# Substitutions in a nanobody designed against an HPt domain

The target was an HPt domain-containing protein from Campylobacterota: MNKIISETEIIAYDYLKAFGFEDEQIAPLIVQAKKDLIKTLAQLETALNAEEVSLEDVNDGLHALKGLLFHLGNHELAEKLNEIRSHLDTEQAIKEVSQVLFG

The starting nanobody, numbered sequentially rather than by an antibody convention, was: EVQLVESGGGLVQPGGSLRLSCVGSGRTLSGYNPGWYRQAPGQEPEFLARIFWSGTLFYADSVKGRFTISRDLAKSTVYLQMDYLKPEDTAVYYCNAVDLARPEQAWGQGTQVTVSS

Modelled complex:
């Protein structure tokens, strides 16, 4: 299981509790969030492993992932991904994405 | 900051219906998790319903099947449709909105709902 998913699940539970959500509200949100994270990470992995990498596809995936992470309280990773997006036109940035998400 | 104003409260007979509205201003509600609470005098506030940023709807057991939360993002408005009202539903109803990304939380001033014959 991707470490980002398990780490974000732990962060999100505490984050939502701090906003006063009850366990009953949080549990189904966490189930849906894991599905969305898995899907978004899979789309990014496919885009990064394509014969010709589409920067637009990678950027779109990073945007979606960053949004999920922010709403789930994983602000550190979300800000890191947003920073990488700002220079995504470099080979180093693409390698950085692969290392951060799948390394 | 988002500012919230509730309306639609009033006096209704048991078994009747009311639709509450909560209008957001200052910012759009598109990034928020809006919800409804109520509080009767001398009681703790009670959560009723919420729309999460994911689109997921959640209801407290006490109102499930009778109350329906919805929203119209173009009008920056959240609704609570209340059916089959009972005297026990008498309370001040509050709109709440949470933006987890900022983070930010806002509350309306409340609207009175009274269910009595």
């Amino acid at each position: 299981m991707n470490k980002i998913i398990s780490e974000t699940e732990i962060i999100a539970y505490d984050y939502l509790k701090a906003f006063g959500f009850e366990d009953e509200q949080i549990a189904p949100l966490i189930v849906q969030a894991k599905k969305d994270l898995i899907k978004t990470l899979a789309q990014l992995e496919t885009a990064l492993n394509a014969e010709e990498v589409s920067l637009e596809d990678v950027n779109d995936g990073l945007h979606a992932l960053k949004g999920l992470l922010f709403h789930l309280g994983n602000h550190e990773l979300a800000e890191k991904l947003n920073e990488i997006r700002s220079h995504l036109d470099t080979e180093q940035a693409i390698k950085e994405v692969s290392q951060v998400l799948f390394g | 900051e988002v500012q919230l104003v509730e309306s639609g409260g009033g006096l209704v007979q048991p078994g009747g219906s009311l639709r509450l509205s909560c209008v957001g201003s200052g910012r759009t509600l598109s990034g928020y998790n809006p919800g409804w609470y109520r509080q009767a005098p001398g009681q703790e506030p009670e959560f009723l319903a919420r729309i999460f940023w994911s689109g997921t709807l959640f209801y407290a057991d006490s109102v499930k099947g009778r109350f329906t939360i919805s929203r119209d993002l173009a009008k920056s408005t959240v609704y609570l449709q209340m059916d089959y009202l009972k005297p026990e539903d008498t309370a001040v109803y509050y709109c709440n909105a949470v933006d987890l990304a900022r983070p930010e939380q806002a509350w309306g001033q409340g609207t009175q709902v009274t269910v009595s014959s």

All structures and binding outcomes were computed, and none was measured.

## 1. R50K/D99L/L100K/A101L

With R50K/D99L/L100K/A101L, predicted affinity fell, and the starting design remained the incumbent. In that design, Arg50 in CDR2 lay against the target's Phe21, while Leu100 in CDR3 met Tyr15, Leu16, Phe19 and His71 and hydrogen-bonded to Tyr15 through its backbone. Asp99 and Ala101 were peripheral. The variant could not be placed reliably, but a charged lysine plausibly suited this largely nonpolar patch poorly.

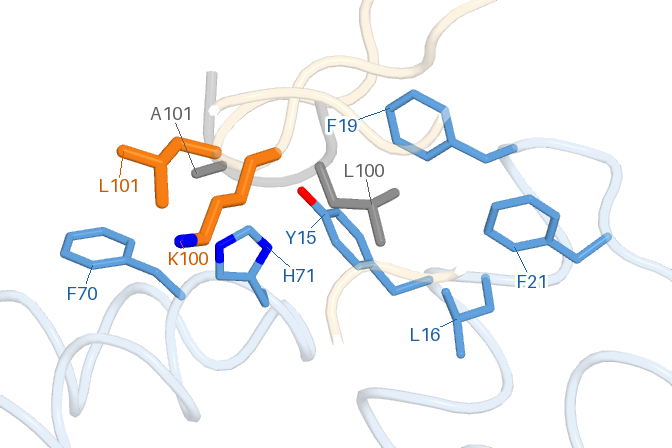
L100K/A101L overlaid on the earlier pose near target Tyr15, Leu16 and Phe19, with old side chains gray, new ones orange and target residues blue. In every panel, a dashed line is a polar contact in that particular model; a bond that most other predictions lack is treated as absent in the text.

## 2. F52Y/V98I/A101H/P103I

F52Y/V98I/A101H/P103I came out behind in the prediction. The binder's Phe52 had rested on target Phe21, Gln25 and Leu29, with Val98 and Pro103 on Phe19. An added hydroxyl or bulkier CDR3 residues may have disturbed this fit, although the variant's pose was too uncertain to tell.

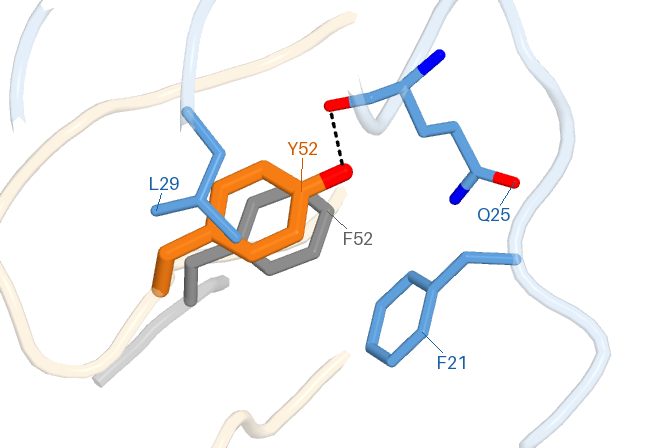
F52Y beside target Phe21, Gln25 and Leu29.

## 3. G31Y/R50I/F58Y/P103I

G31Y/R50I/F58Y/P103I also ranked lower, and no dependable pose emerged. It put a large ring in CDR1, where Gly31 had grazed the target's His71, and altered the residues facing Phe21 (Arg50), Glu24 and Gln25 (Phe58), and Phe19 (Pro103). No single cause could be assigned.

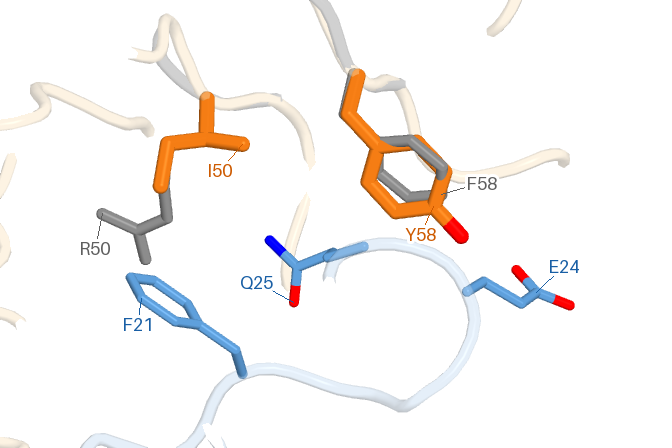
F58Y/R50I overlaid on the earlier pose near target Phe21, Glu24 and Gln25.

## 4. F52W/F58S/L100F/A101S

Predicted affinity rose with F52W/F58S/L100F/A101S, which became the incumbent. Trp52 covered the same target residues as phenylalanine had, using a larger ring. Ser58 gave up packing on Glu24 but hydrogen-bonded to the Gln25 backbone. Phe100 traded Tyr15 and His71 for Phe21 while keeping Leu16 and Phe19, and Ser101 made no lasting contact.

Elsewhere in the binder, Arg50 gained a hydrogen bond to Gln25, Gln105 gained one to the Phe19 backbone, and Thr56 settled against Leu29. Aromatic packing and the new hydrogen bonds probably both helped, though no substitution was tested alone.

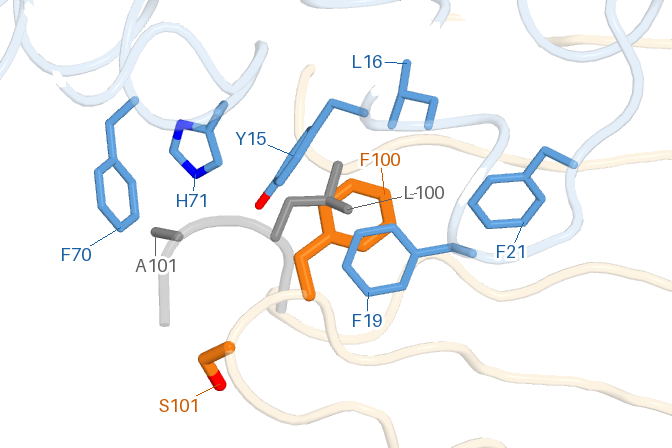
L100F/A101S near target Tyr15, Leu16, Phe19 and Phe21.

## 5. L57F/S58Y

L57F/S58Y, in CDR2, was expected to be a much weaker binder. Leu57 had only brushed the target's Pro28, whereas Ser58 had bonded to the Gln25 backbone. Tyrosine holds its hydroxyl much farther out and probably could not reproduce that bond, but the model offered no trustworthy pose to check.

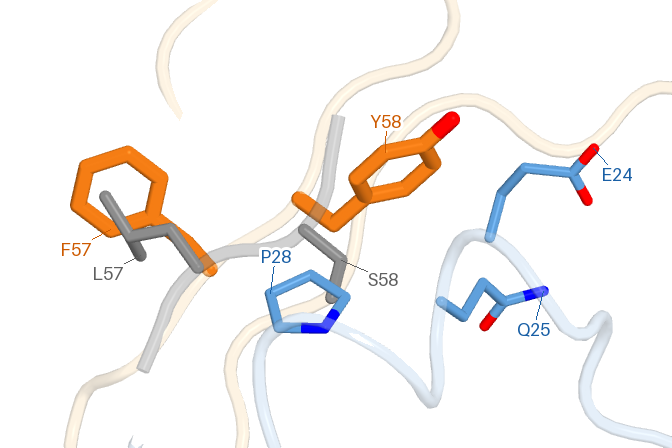
S58Y/L57F beside target Glu24, Gln25 and Pro28.

## 6. N33T/T56V

N33T/T56V came out ahead in the prediction and became the incumbent. Position 33 in CDR1 had no persistent target contact before or after. In CDR2, Val56 kept threonine's contacts with the target's Pro28 and Leu29 and added Gln32. The binder's Trp53 also reached Leu16, and Phe100 reached Tyr15. Valine retains threonine's shape with a methyl in place of the hydroxyl, which plausibly suited these nonpolar neighbours, although an indirect contribution from Thr33 remained possible.

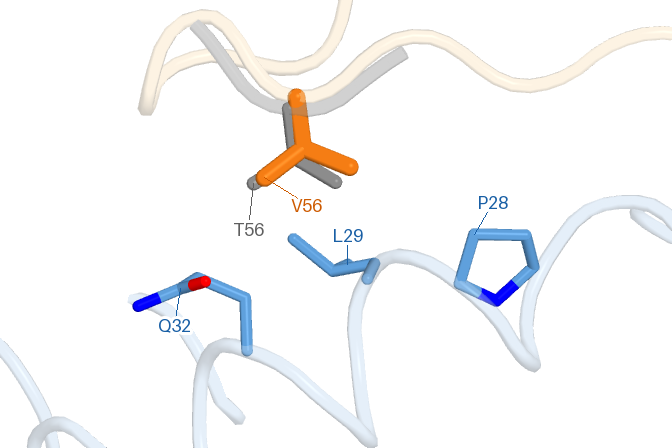
T56V beside target Pro28, Leu29 and Gln32.

## 7. R50K/S54L/S58A/Y59F

Predicted affinity fell steeply with R50K/S54L/S58A/Y59F, and the pose became uncertain. Ser54 and Tyr59 had been marginal to the interface, but Arg50 and Ser58 had both hydrogen-bonded to the target's Gln25. Lysine lacks arginine's broad guanidinium group and alanine has no hydroxyl, so these conservative changes may have undone that polar anchor.

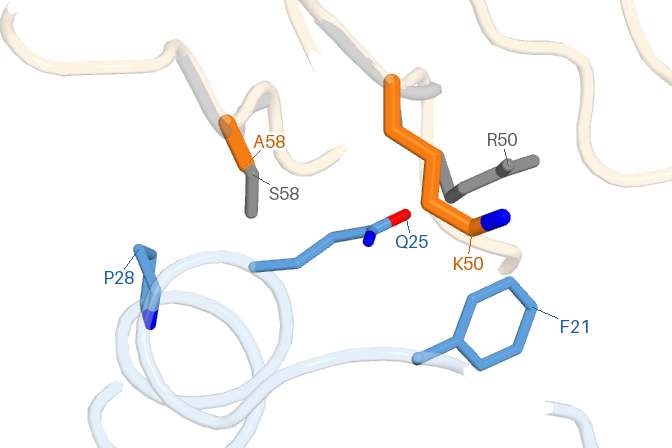
S58A/R50K overlaid on the earlier pose near target Phe21, Gln25 and Pro28.

## 8. W52L/W53D/S54D/F100L

W52L/W53D/S54D/F100L ranked far lower. It removed the aromatic rings at binder positions 52, 53 and 100, including the one that had covered target Leu16, Leu29 and His71 from position 53. No binding arrangement could be established, but losing so much nonpolar surface and bringing aspartates close to Leu29 were likely liabilities.

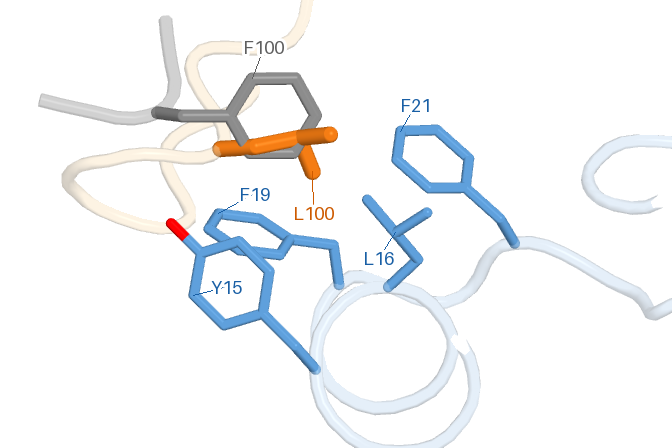
F100L overlaid on the earlier pose near target Tyr15, Leu16, Phe19 and Phe21.

## 9. V56I/Y59D

V56I/Y59D finished far behind in the prediction. Ile56 still met the target's Leu29 and Gln32 but lost Pro28, and Asp59 lacked tyrosine's light contact with Glu24. These modest differences did not explain so large a drop. Repulsion between Asp59 and Glu24 was one possibility.

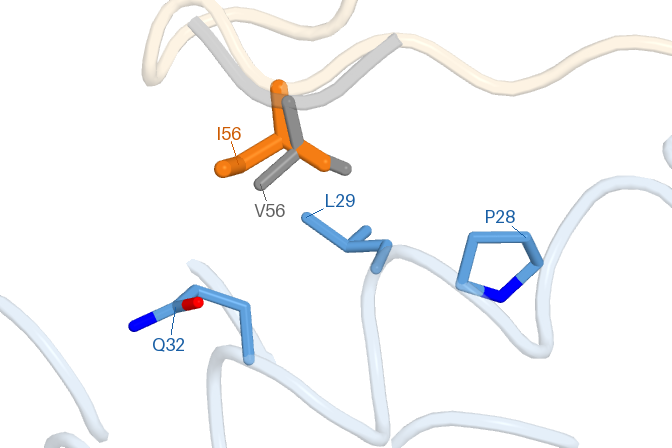
V56I beside target Pro28, Leu29 and Gln32.

## 10. W52M/W53H/V56W/Q105Y

A much weaker binder was expected from W52M/W53H/V56W/Q105Y, which the model could not position with confidence. Both CDR2 tryptophans around the target's Leu29 gave way to smaller residues, while a bulky one replaced the compact Val56. The Gln105 amide that had bonded to the Phe19 backbone was also removed. Any of these changes could have contributed.

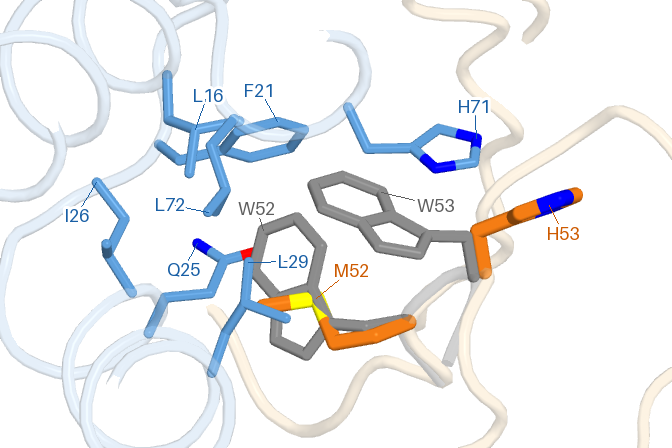
W52M/W53H overlaid on the earlier pose near target Leu16, Phe21, Gln25, Leu29 and His71.

## 11. W52E/V56I

With W52E/V56I, predicted affinity fell sharply and no reliable pose remained. The incumbent's Trp52 had combined packing on target Phe21, Gln25 and Leu29 with a hydrogen bond to the Gln25 backbone. Glutamate offers neither a ring nor a side-chain hydrogen-bond donor, making it a likely cause, although Ile56 could have shared responsibility.

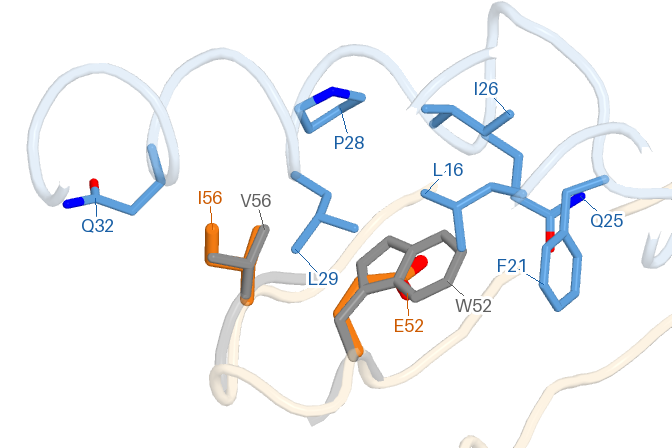
W52E/V56I overlaid on the earlier pose near target Phe21, Gln25, Pro28 and Leu29.

## 12. L57K/P103L

L57K/P103L ranked far below the incumbent. Lys57 still skimmed the target's Pro28, and Leu103 still lay on Phe19. However, the binder's Gln105 lost its bond to the Phe19 backbone, Trp53 exchanged Leu16 for Leu72, and Trp52 picked up Leu16. Proline's rigid ring may therefore have been holding CDR3 in a favourable shape, though its effect was not isolated.

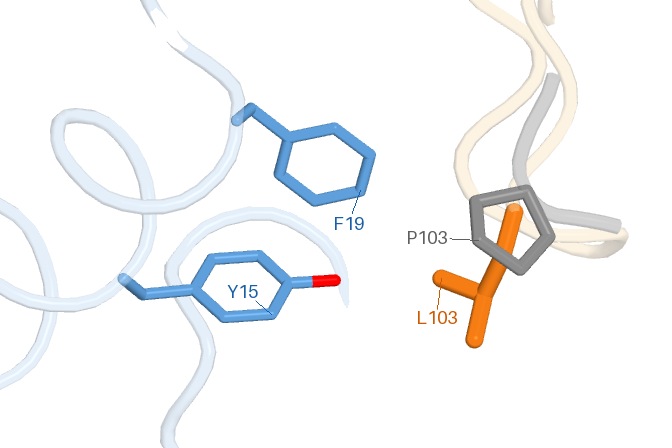
P103L beside target Tyr15 and Phe19.

## 13. V56A/Y59K

V56A/Y59K came out behind in the prediction. The shorter Ala56 kept the target's Leu29 and Gln32 but missed Pro28, and the binder's Trp52 lost its bond to the Gln25 backbone. Lys59 only grazed Glu24, despite their opposite charges. Together with round 9, this suggested that valine's size suited position 56, although position 59 had changed both times.

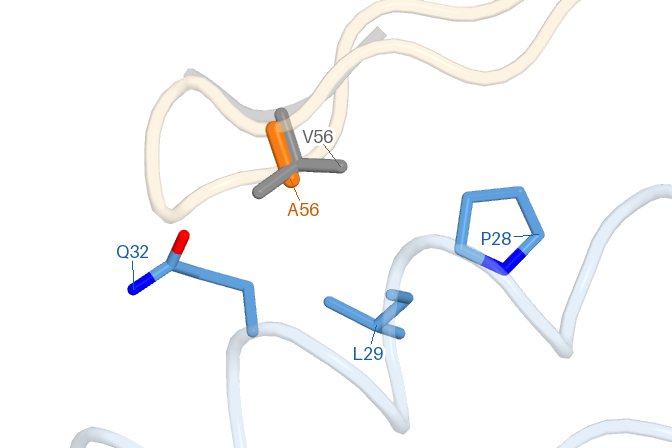
V56A beside target Pro28, Leu29 and Gln32.

## 14. W52Q/S58H/V98F/F100Y

Predicted affinity fell far with W52Q/S58H/V98F/F100Y. Glutamine and histidine replaced the binder's Trp52 and Ser58, which had bonded to the target's Gln25 backbone, while Val98 and Phe100 both grew beside Phe19 and Phe21. Lost packing in CDR2 and crowding in CDR3 were plausible, but the pose was unresolved.

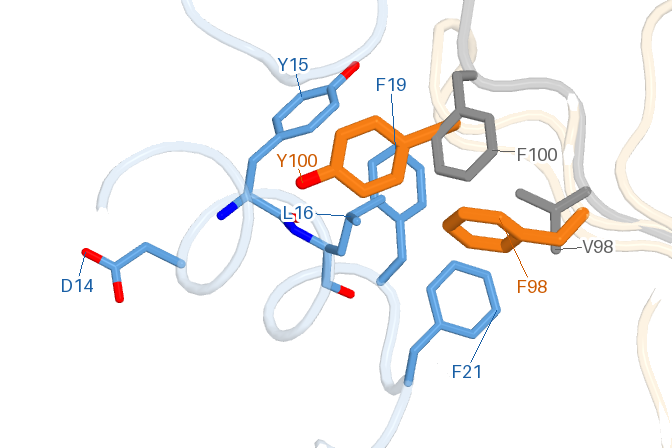
F100Y/V98F overlaid on the earlier pose near target Tyr15, Leu16, Phe19 and Phe21.

## 15. W52Q/Y59H/F100K/Q105Y

W52Q/Y59H/F100K/Q105Y was expected to bind much more weakly, and it yielded no convincing pose. Polar or charged side chains replaced the binder's Trp52 and Phe100, both of which had rested on the target's Phe21. This probably mattered more than the peripheral change at Tyr59, and losing the Gln105 amide may have added to the cost.

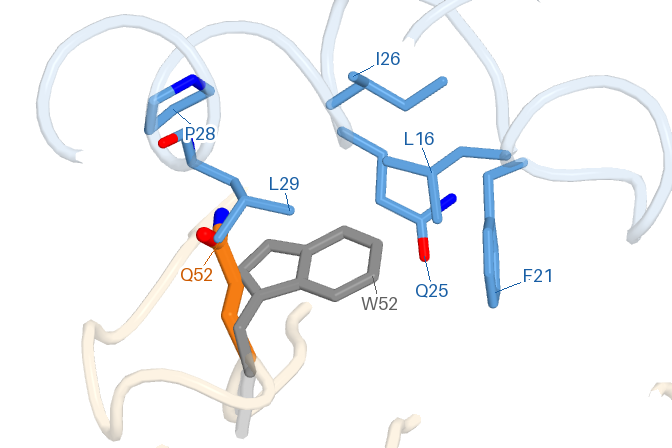
W52Q overlaid on the earlier pose near target Phe21, Gln25 and Leu29.

## 16. R50T/S54M/P103T/Q105Y

R50T/S54M/P103T/Q105Y ranked far lower, without a well-defined pose. Thr50 was probably too short to match arginine's reach to target Phe21 and Gln25, and Ser54 had been only a marginal neighbour of Leu29. Replacing Pro103 and Gln105 put both packing and hydrogen bonding at Phe19 at risk.

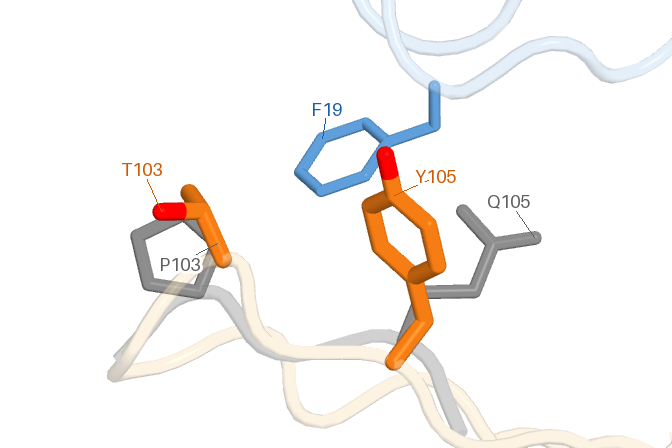
P103T/Q105Y overlaid on the earlier pose near target Phe19.

## The final design and the target's preferences

The best design was the incumbent from round 6, carrying N33T/F52W/T56V/F58S/L100F/A101S. It ranked far above the start, with a moderately confident predicted interface.

Its sequence was: EVQLVESGGGLVQPGGSLRLSCVGSGRTLSGYTPGWYRQAPGQEPEFLARIWWSGVLSYADSVKGRFTISRDLAKSTVYLQMDYLKPEDTAVYYCNAVDFSRPEQAWGQGTQVTVSS

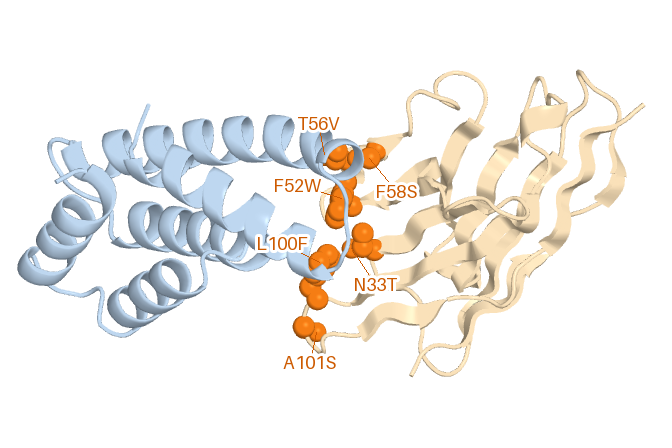
The final complex, with the target pale blue, the binder pale orange and side chains that differ from the start as orange spheres.

The predictions favoured aromatic cover for the target's hydrophobic surface: the binder's Trp52 on Phe21 and Leu29, Trp53 on Leu16, Leu29 and His71, and Phe100 on Tyr15, Leu16, Phe19 and Phe21. Compact nonpolar residues completed it, with Val56 against Pro28 and Leu29, and Val98 and Pro103 against Phe19.

They also favoured hydrogen bonds around the target's Gln25, supplied by the long Arg50, the small Ser58, Trp52 and framework Tyr37, with framework Phe47 packed alongside. The binder's Gln105 bonded to the Phe19 backbone. Framework Asp61 bonded through its backbone to Glu24, although their like charges lay close together.

Because substitutions always came in groups, the cautions apply to patterns rather than single residues. The predictions argued against smaller or charged replacements for the central aromatics, bulky rings at position 58, resizing Val56, and giving up Arg50, Pro103 or Gln105.